Target, 4-hydroxy-2-oxoglutarate aldolase from Bacillaceae: MDGKQKVIFNVLAKDAENAKELIEVAGDRIFVGVMVKNFATEEDAIQHVQYLKNIGVPVSVGLGAADPNMWQRVANVSAKTRPVHINQVFSAAGYTLGRMEELGETPIINGVIEPSGTPGEVYISTGPASSANKEKVSCDLAAKMLAEVGIQSIKFYPIQGEKHLDEVAAMVKAAVRAGIKIFEPTGGITVDNVYNIVKICLDNGAELVIPHLYTSLINKETGKTEVTKIQQLLEMKWD

Starting minibinder: MRSRRRGRRLSDEEILEVMEDYLREHSPEYRRLAGTGEARRILAKVLAEIKALIAESDDEMDESEIREMAEARFRHHAR

Modelled complex:
Amino acid sequence: MDGKQKVIFNVLAKDAENAKELIEVAGDRIFVGVMVKNFATEEDAIQHVQYLKNIGVPVSVGLGAADPNMWQRVANVSAKTRPVHINQVFSAAGYTLGRMEELGETPIINGVIEPSGTPGEVYISTGPASSANKEKVSCDLAAKMLAEVGIQSIKFYPIQGEKHLDEVAAMVKAAVRAGIKIFEPTGGITVDNVYNIVKICLDNGAELVIPHLYTSLINKETGKTEVTKIQQLLEMKWD
Amino acid sequence: MRSRRRGRRLSDEEILEVMEDYLREHSPEYRRLAGTGEARRILAKVLAEIKALIAESDDEMDESEIREMAEARFRHHAR
């Protein structure tokens, strides 16, 4: 990895035509999210991801509103389509990595961690049974549990834009202490606040930040992610 | 004031209620087509689009955003 790349934007596309427009402008600076919850069947999701891959789209396979009941579909779609990026519930991140490694693949896989309202403490109960129960654990424990099975990325959701930046900073610091260098801040991110959010992640030691932006980039009249907003993101510079 | 509910916590029926309450007051296109099969077809399309956005939203889409999107998408499909 000759990754001088510090930031990759995880964005949505209305359809394959919109995805193609976005990658023509952004190239390897974006991932395009596909939420498995949006499909009637697992096979429909597989076909859609496969089509996007075949036209050169760097796909990020995700749950859909962090729905923990989609965890198996995420794993199965990922194993079948081999995407570059995967968003998974905390408890299934290592399982999914194991499935991808068996196929000879090394995608970026994150585990979902939820802010608790207190810097340095989080919920890792993001799976189907565990999400019914909230028990805080330290950021260091959460990061160590992901790192020890080889997970290299954390999705921190929902951060609510800039409302919980002290929690973001604490989670990034703990991740870096555990050797996790990829961080995906998620929730309420816009063109207007993404610079500061990403900068906080980088300043606290993240080497690759993958901010997740979706409805804020969408043109309400067309339903498409706006190319002009992608261009604004691409102009940002982090030192 | 009234609590603003997050879209991912709303049923299909609740989303439709939010959409139609707003469209009744703010959409000339909806008022023109109300009670017709065309309105029902457009509402079904808009509902499907909003549900997909809610599922793709990491908890940022609330009732206010649903209302705005519903008006824009209904106008689009009513053309």

Every structure and binding outcome here is a computed prediction, not a measurement.

## Design 1: D59M

The starting binder, which is the current lead, has no reliably modelled position on the target, so its loop residue D59 has no known partner. Is the D59M variant predicted to be a stronger binder?

No, a weaker one. Trading a negative charge for a hydrophobic side chain leaves the placement uncertain, and no contact explains the loss.

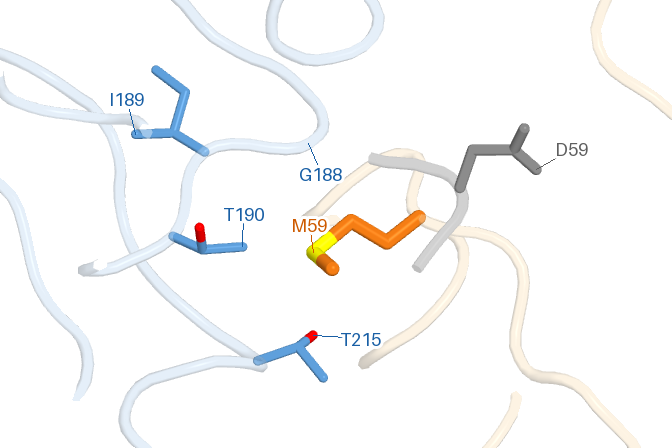
D59M near the target's G188, I189, T190 and T215, with the old binder laid onto the new pose (old side chain gray, new one orange, target residues blue). Each close-up shows one of several predicted models, with close polar atoms joined by dashes; some don't hold up in repeat predictions, and the text doesn't count them.

## Design 2: E60Q

The binder's E60, in the same loop, also lacks an identifiable partner. Does E60Q strengthen or weaken the modelled complex?

It weakens it. Glutamine keeps glutamate's shape without its charge, so the charge may matter, but the binder's position is too uncertain to say why.

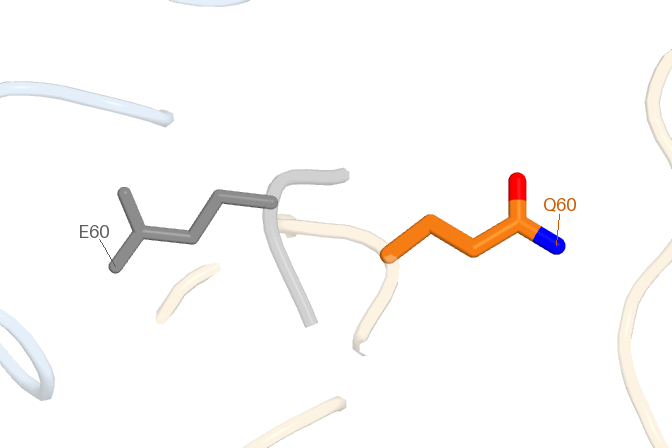
E60Q, with the old binder laid onto the new pose and no target residue close enough to draw.

## Design 3: R8S

R8 lies in a loop near the binder's N-terminus, with no established target contact. Is R8S tolerated without loss of predicted affinity?

Yes, with affinity about unchanged. Replacing the long, positive side chain with a small polar one brings no definite interface, and the swap is not kept.

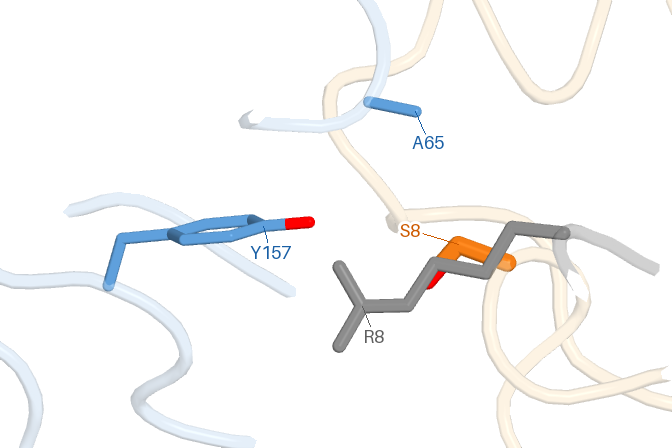
R8S near the target's A65 and Y157.

## Design 4: E56M

E56 belongs to the binder's third helix, and what it touches is unresolved. Does E56M favour or disfavour binding in the model?

It does neither. Methionine offers a flexible nonpolar surface but finds no dependable site, so the current lead keeps its glutamate.

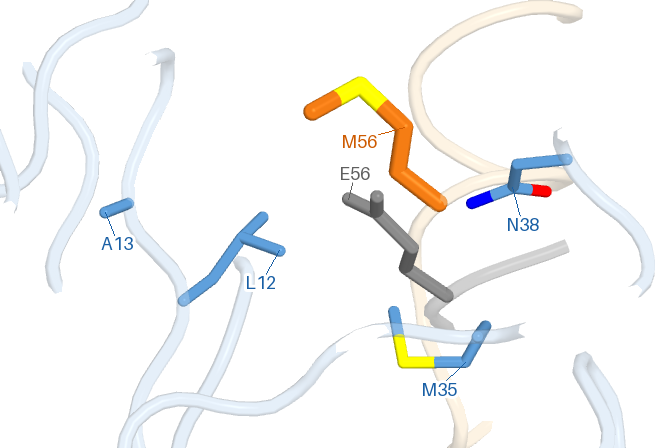
E56M near the target's L12, A13, M35 and N38.

## Design 5: D58I

No contact can be assigned to the binder's D58, in the loop after helix 3. Is the D58I variant expected to bind more strongly?

No, more weakly. Isoleucine gives up aspartate's charge and side-chain hydrogen bonding, though with the binder still unplaced, the cause stays open.

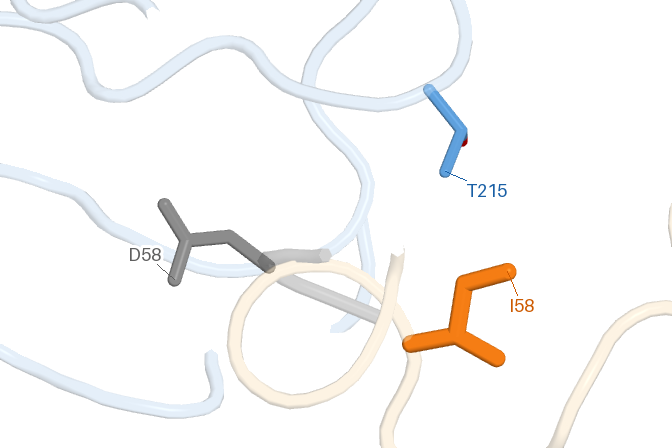
D58I near the target's T215, with the old binder laid onto the new pose.

## Design 6: M69E

M69 sits in the binder's fourth helix, without a known target partner. Does M69E make the predicted complex stronger or weaker?

Weaker. A charge replaces a hydrophobic side chain, but the docking remains too doubtful to link the loss to any contact.

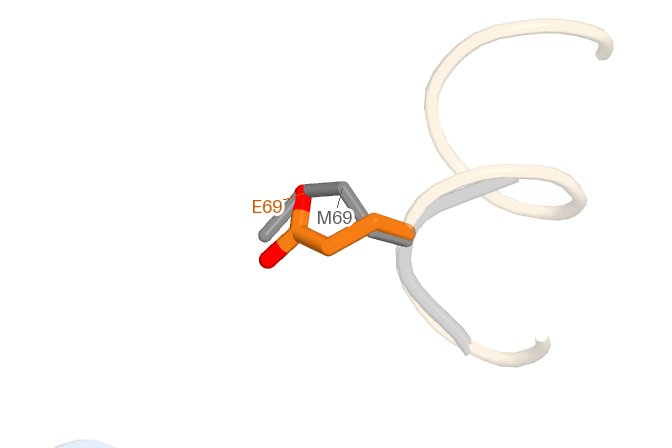
M69E, with the old binder laid onto the new pose and no target residue within drawing range.

## Design 7: E68Y

The neighbouring binder residue, E68, has no defined contact either. Can the binder take E68Y without losing predicted affinity?

No, affinity falls. The aromatic ring yields no credible binding arrangement, leaving the drop unexplained.

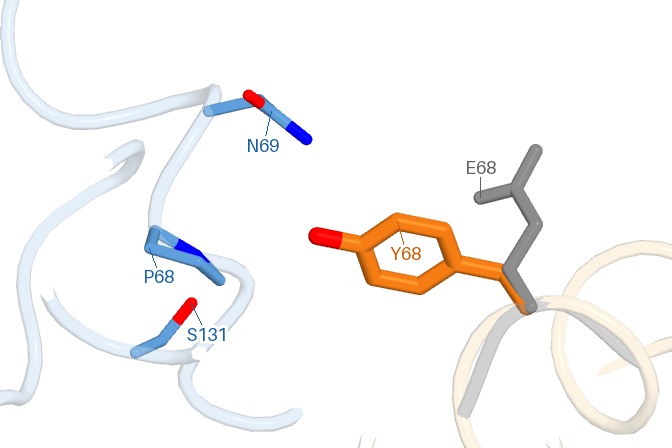
E68Y near the target's P68, N69 and S131, with the old binder laid onto the new pose.

## Design 8: M69F

The current lead is still the starting sequence, with the partners of its M69 unknown. Does M69F help or hinder modelled binding?

Neither, and it is set aside. Phenylalanine preserves the hydrophobic character that glutamate removed, which may be why it costs less, but the binder still has no clear site.

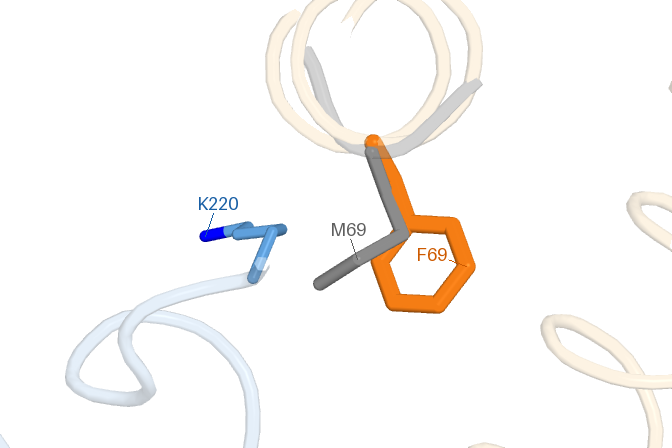
M69F near the target's K220, with the old binder laid onto the new pose.

## Design 9: D58N

The binder's D58 remains without an assigned contact. Does D58N give a stronger binder in the prediction?

No, a weaker one, again with uncertain placement. Asparagine is close to aspartate in size and still polar, so this result and D58I together hint that the negative charge is useful.

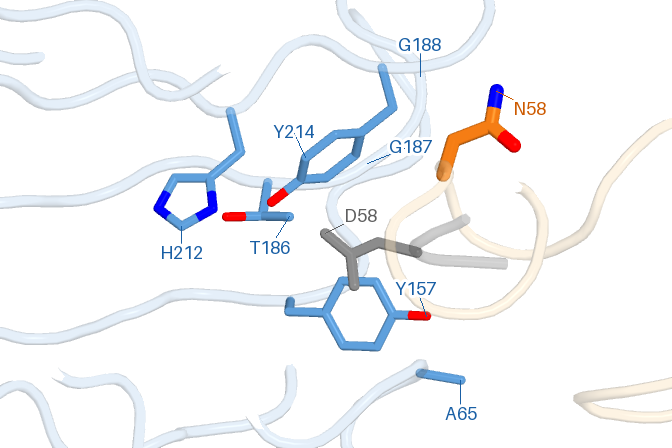
D58N near the target's A65, Y157, H212 and Y214.

## Design 10: E60F

The binder's E60 likewise has no resolved partner. Is E60F predicted to strengthen or weaken the complex?

It weakens it, and no trustworthy interface emerges. Both an amide and a ring fare worse than glutamate, which suggests a preference for the acid without revealing its role.

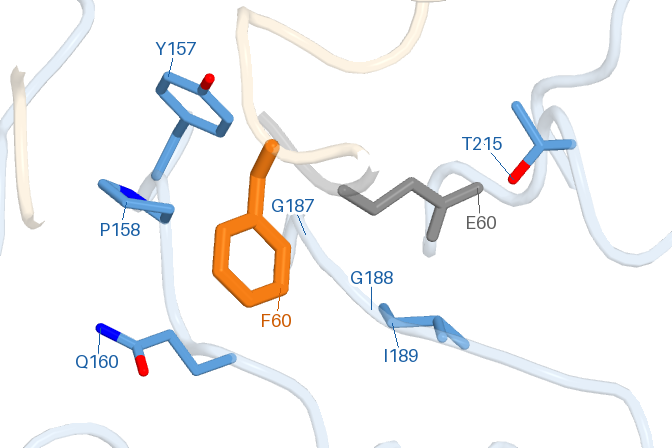
E60F near the target's Y157, P158, G188 and T215.

## Design 11: A55V

A55 is a small residue in the binder's helix 3, with no established contact. Is A55V tolerated without a loss of computed affinity?

Yes, and affinity even improves greatly, making this design the current lead. The model now places the binder with confidence. V55 rests against the target's K37, N38 and G64, and its backbone hydrogen-bonds to the backbone of the target's A65. Valine's two extra methyl groups probably fill space that alanine leaves empty, anchoring the helix so that nearby polar groups can settle onto partners.

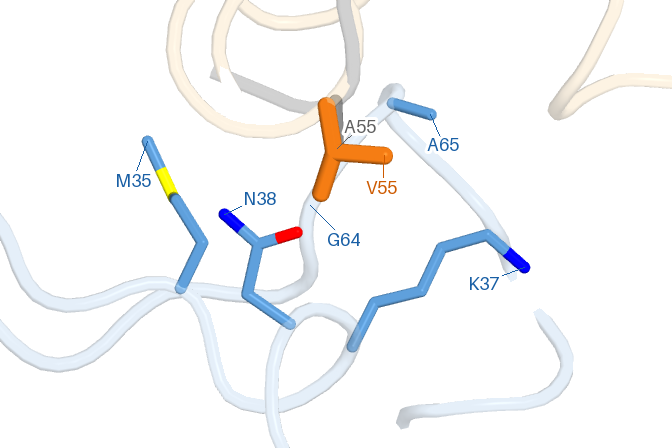
A55V among the target's M35, K37, N38, G64 and A65.

## Design 12: S57V

In the current lead, which carries A55V, the binder's S57 in helix 3 lies against the target's Y214. Does S57V favour or disfavour predicted binding?

It strongly disfavours it, and the binder loses its well-defined position. A branched side chain may crowd the tyrosine where serine fits, or the serine hydroxyl may support the adjoining loop. Valine's benefit two residues earlier does not transfer here.

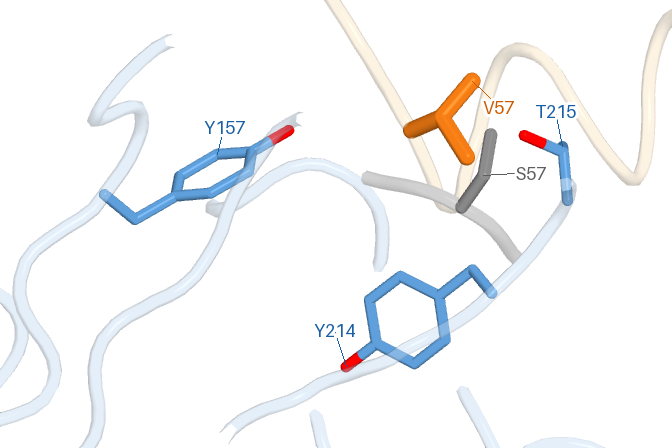
S57V near the target's Y157, Y214 and T215.

## Design 13: A72G

The binder's A72, in helix 4, presses against the target's K220. Is the A72G variant a stronger binder in the model?

Yes, much stronger, and it becomes the current lead, carrying A55V + A72G. G72 itself only grazes the target's K220 and E221, but its neighbours rearrange. The binder's R73 swaps its hydrogen bond to the K220 backbone for a backbone-to-backbone one and gains a bond to the target's T222 backbone. The binder's R75 now meets the target's E221, while its E68 loses a salt bridge to K220.

Glycine usually destabilizes a helix, but removing the methyl group probably lets this one nestle against the target loop, outweighing that cost and the lost salt bridge.

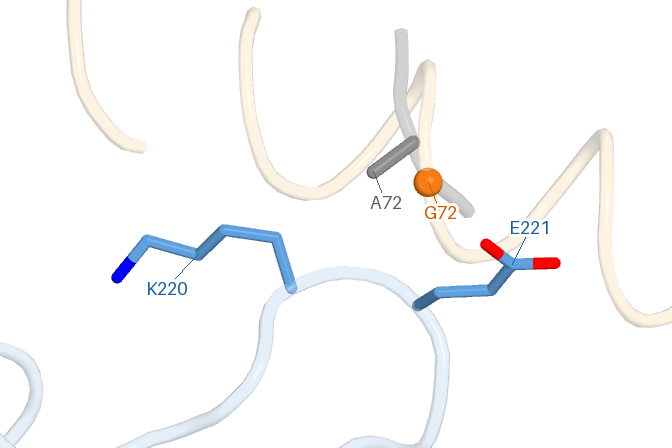
A72G beside the target's K220 and E221.

## Design 14: E65D

The binder's E65, in helix 4, hydrogen-bonds to the target's T215. Does E65D strengthen or weaken the computed complex?

It weakens it. D65 holds no lasting target contact, and a new contact between the binder's M61 and the target's T215 does not compensate. Aspartate has the same charge but is one methylene shorter, so reach is the likely problem.

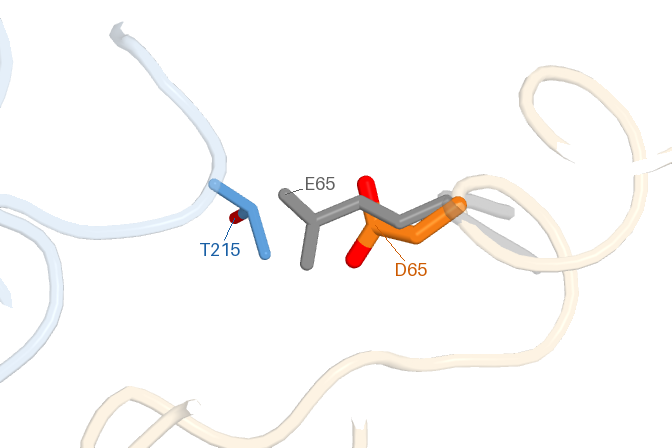
E65D near the target's T215.

## Design 15: D58Y

In the current lead, the binder's D58 forms a salt bridge with the target's K155 and hydrogen-bonds to Y214 and the A66 backbone. It also lies against the target's Y157 and Y214, with its own backbone bonded to Y157. Is D58Y tolerated with predicted affinity intact?

No, the loss is large. Y58 touches the target's A65, A66 and Y157, keeps the backbone bond to Y157 and hydrogen-bonds to K155. However, the salt bridge and the bonds to A66 and Y214 disappear, and the binder's S57 also leaves Y214. A new contact between the binder's R73 and the target's E221 does not offset this. The site seems to need a compact, negative hydrogen-bond acceptor, consistent with the earlier losses for isoleucine and asparagine.

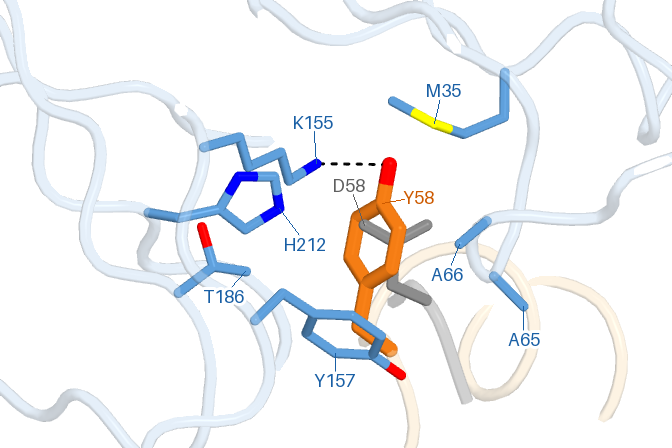
D58Y among the target's A65, A66, K155 and Y157.

## Design 16: M69Y

The binder's M69 now rests on the target's K220. Does M69Y work for or against binding in the prediction?

Heavily against it. Y69 still touches K220, but the binder's R73 loses its backbone-to-backbone bond with that residue, and its H76 parts from the target's E221. The rigid ring may push helix 4 off the loop where flexible methionine can adapt. Phenylalanine was neutral here, but in a binder that had no settled fit to disturb.

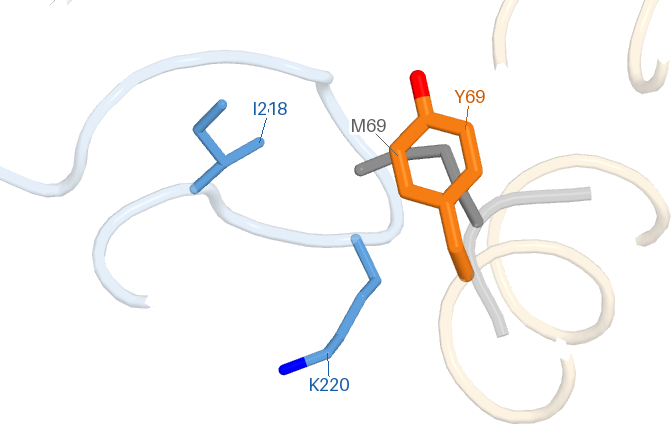
M69Y beside the target's I218 and K220.

## What the target wants

The best design overall is A55V + A72G, predicted to bind far better than the start through a confidently modelled interface.

Final sequence: MRSRRRGRRLSDEEILEVMEDYLREHSPEYRRLAGTGEARRILAKVLAEIKALIVESDDEMDESEIREMAEGRFRHHAR

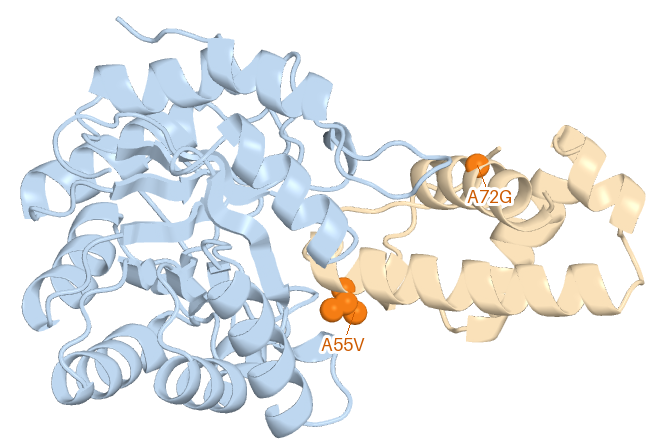
The final complex, with the target pale blue, the binder pale orange and the side chains that differ from the start as orange spheres.

On binder helix 3, the predictions favour a modest hydrophobic side chain, valine, at 55 against the target's K37, N38 and G64, and a small serine at 57 beside Y214. The binder's L53 also covers the target's T215 and I218, and its E56 hydrogen-bonds to N38. In the following loop, the models favour aspartate at 58, paired with the target's K155. Glutamate at 60 lies along the target's Y157 and Y214 and bonds to the G188 backbone, though its swaps were tested only before the binder had a clear position.

On helix 4, they favour glutamate at 65 to reach the target's T215, flexible methionine at 69 and glycine at 72. This appears to let the binder's R73 bond to the target backbone from K220 to T222, while its R75 and R79 form salt bridges with the target's E221.

The predictions argue against branching at 57, removing the charge at 58, shortening the side chain at 65, and placing tyrosine at 69.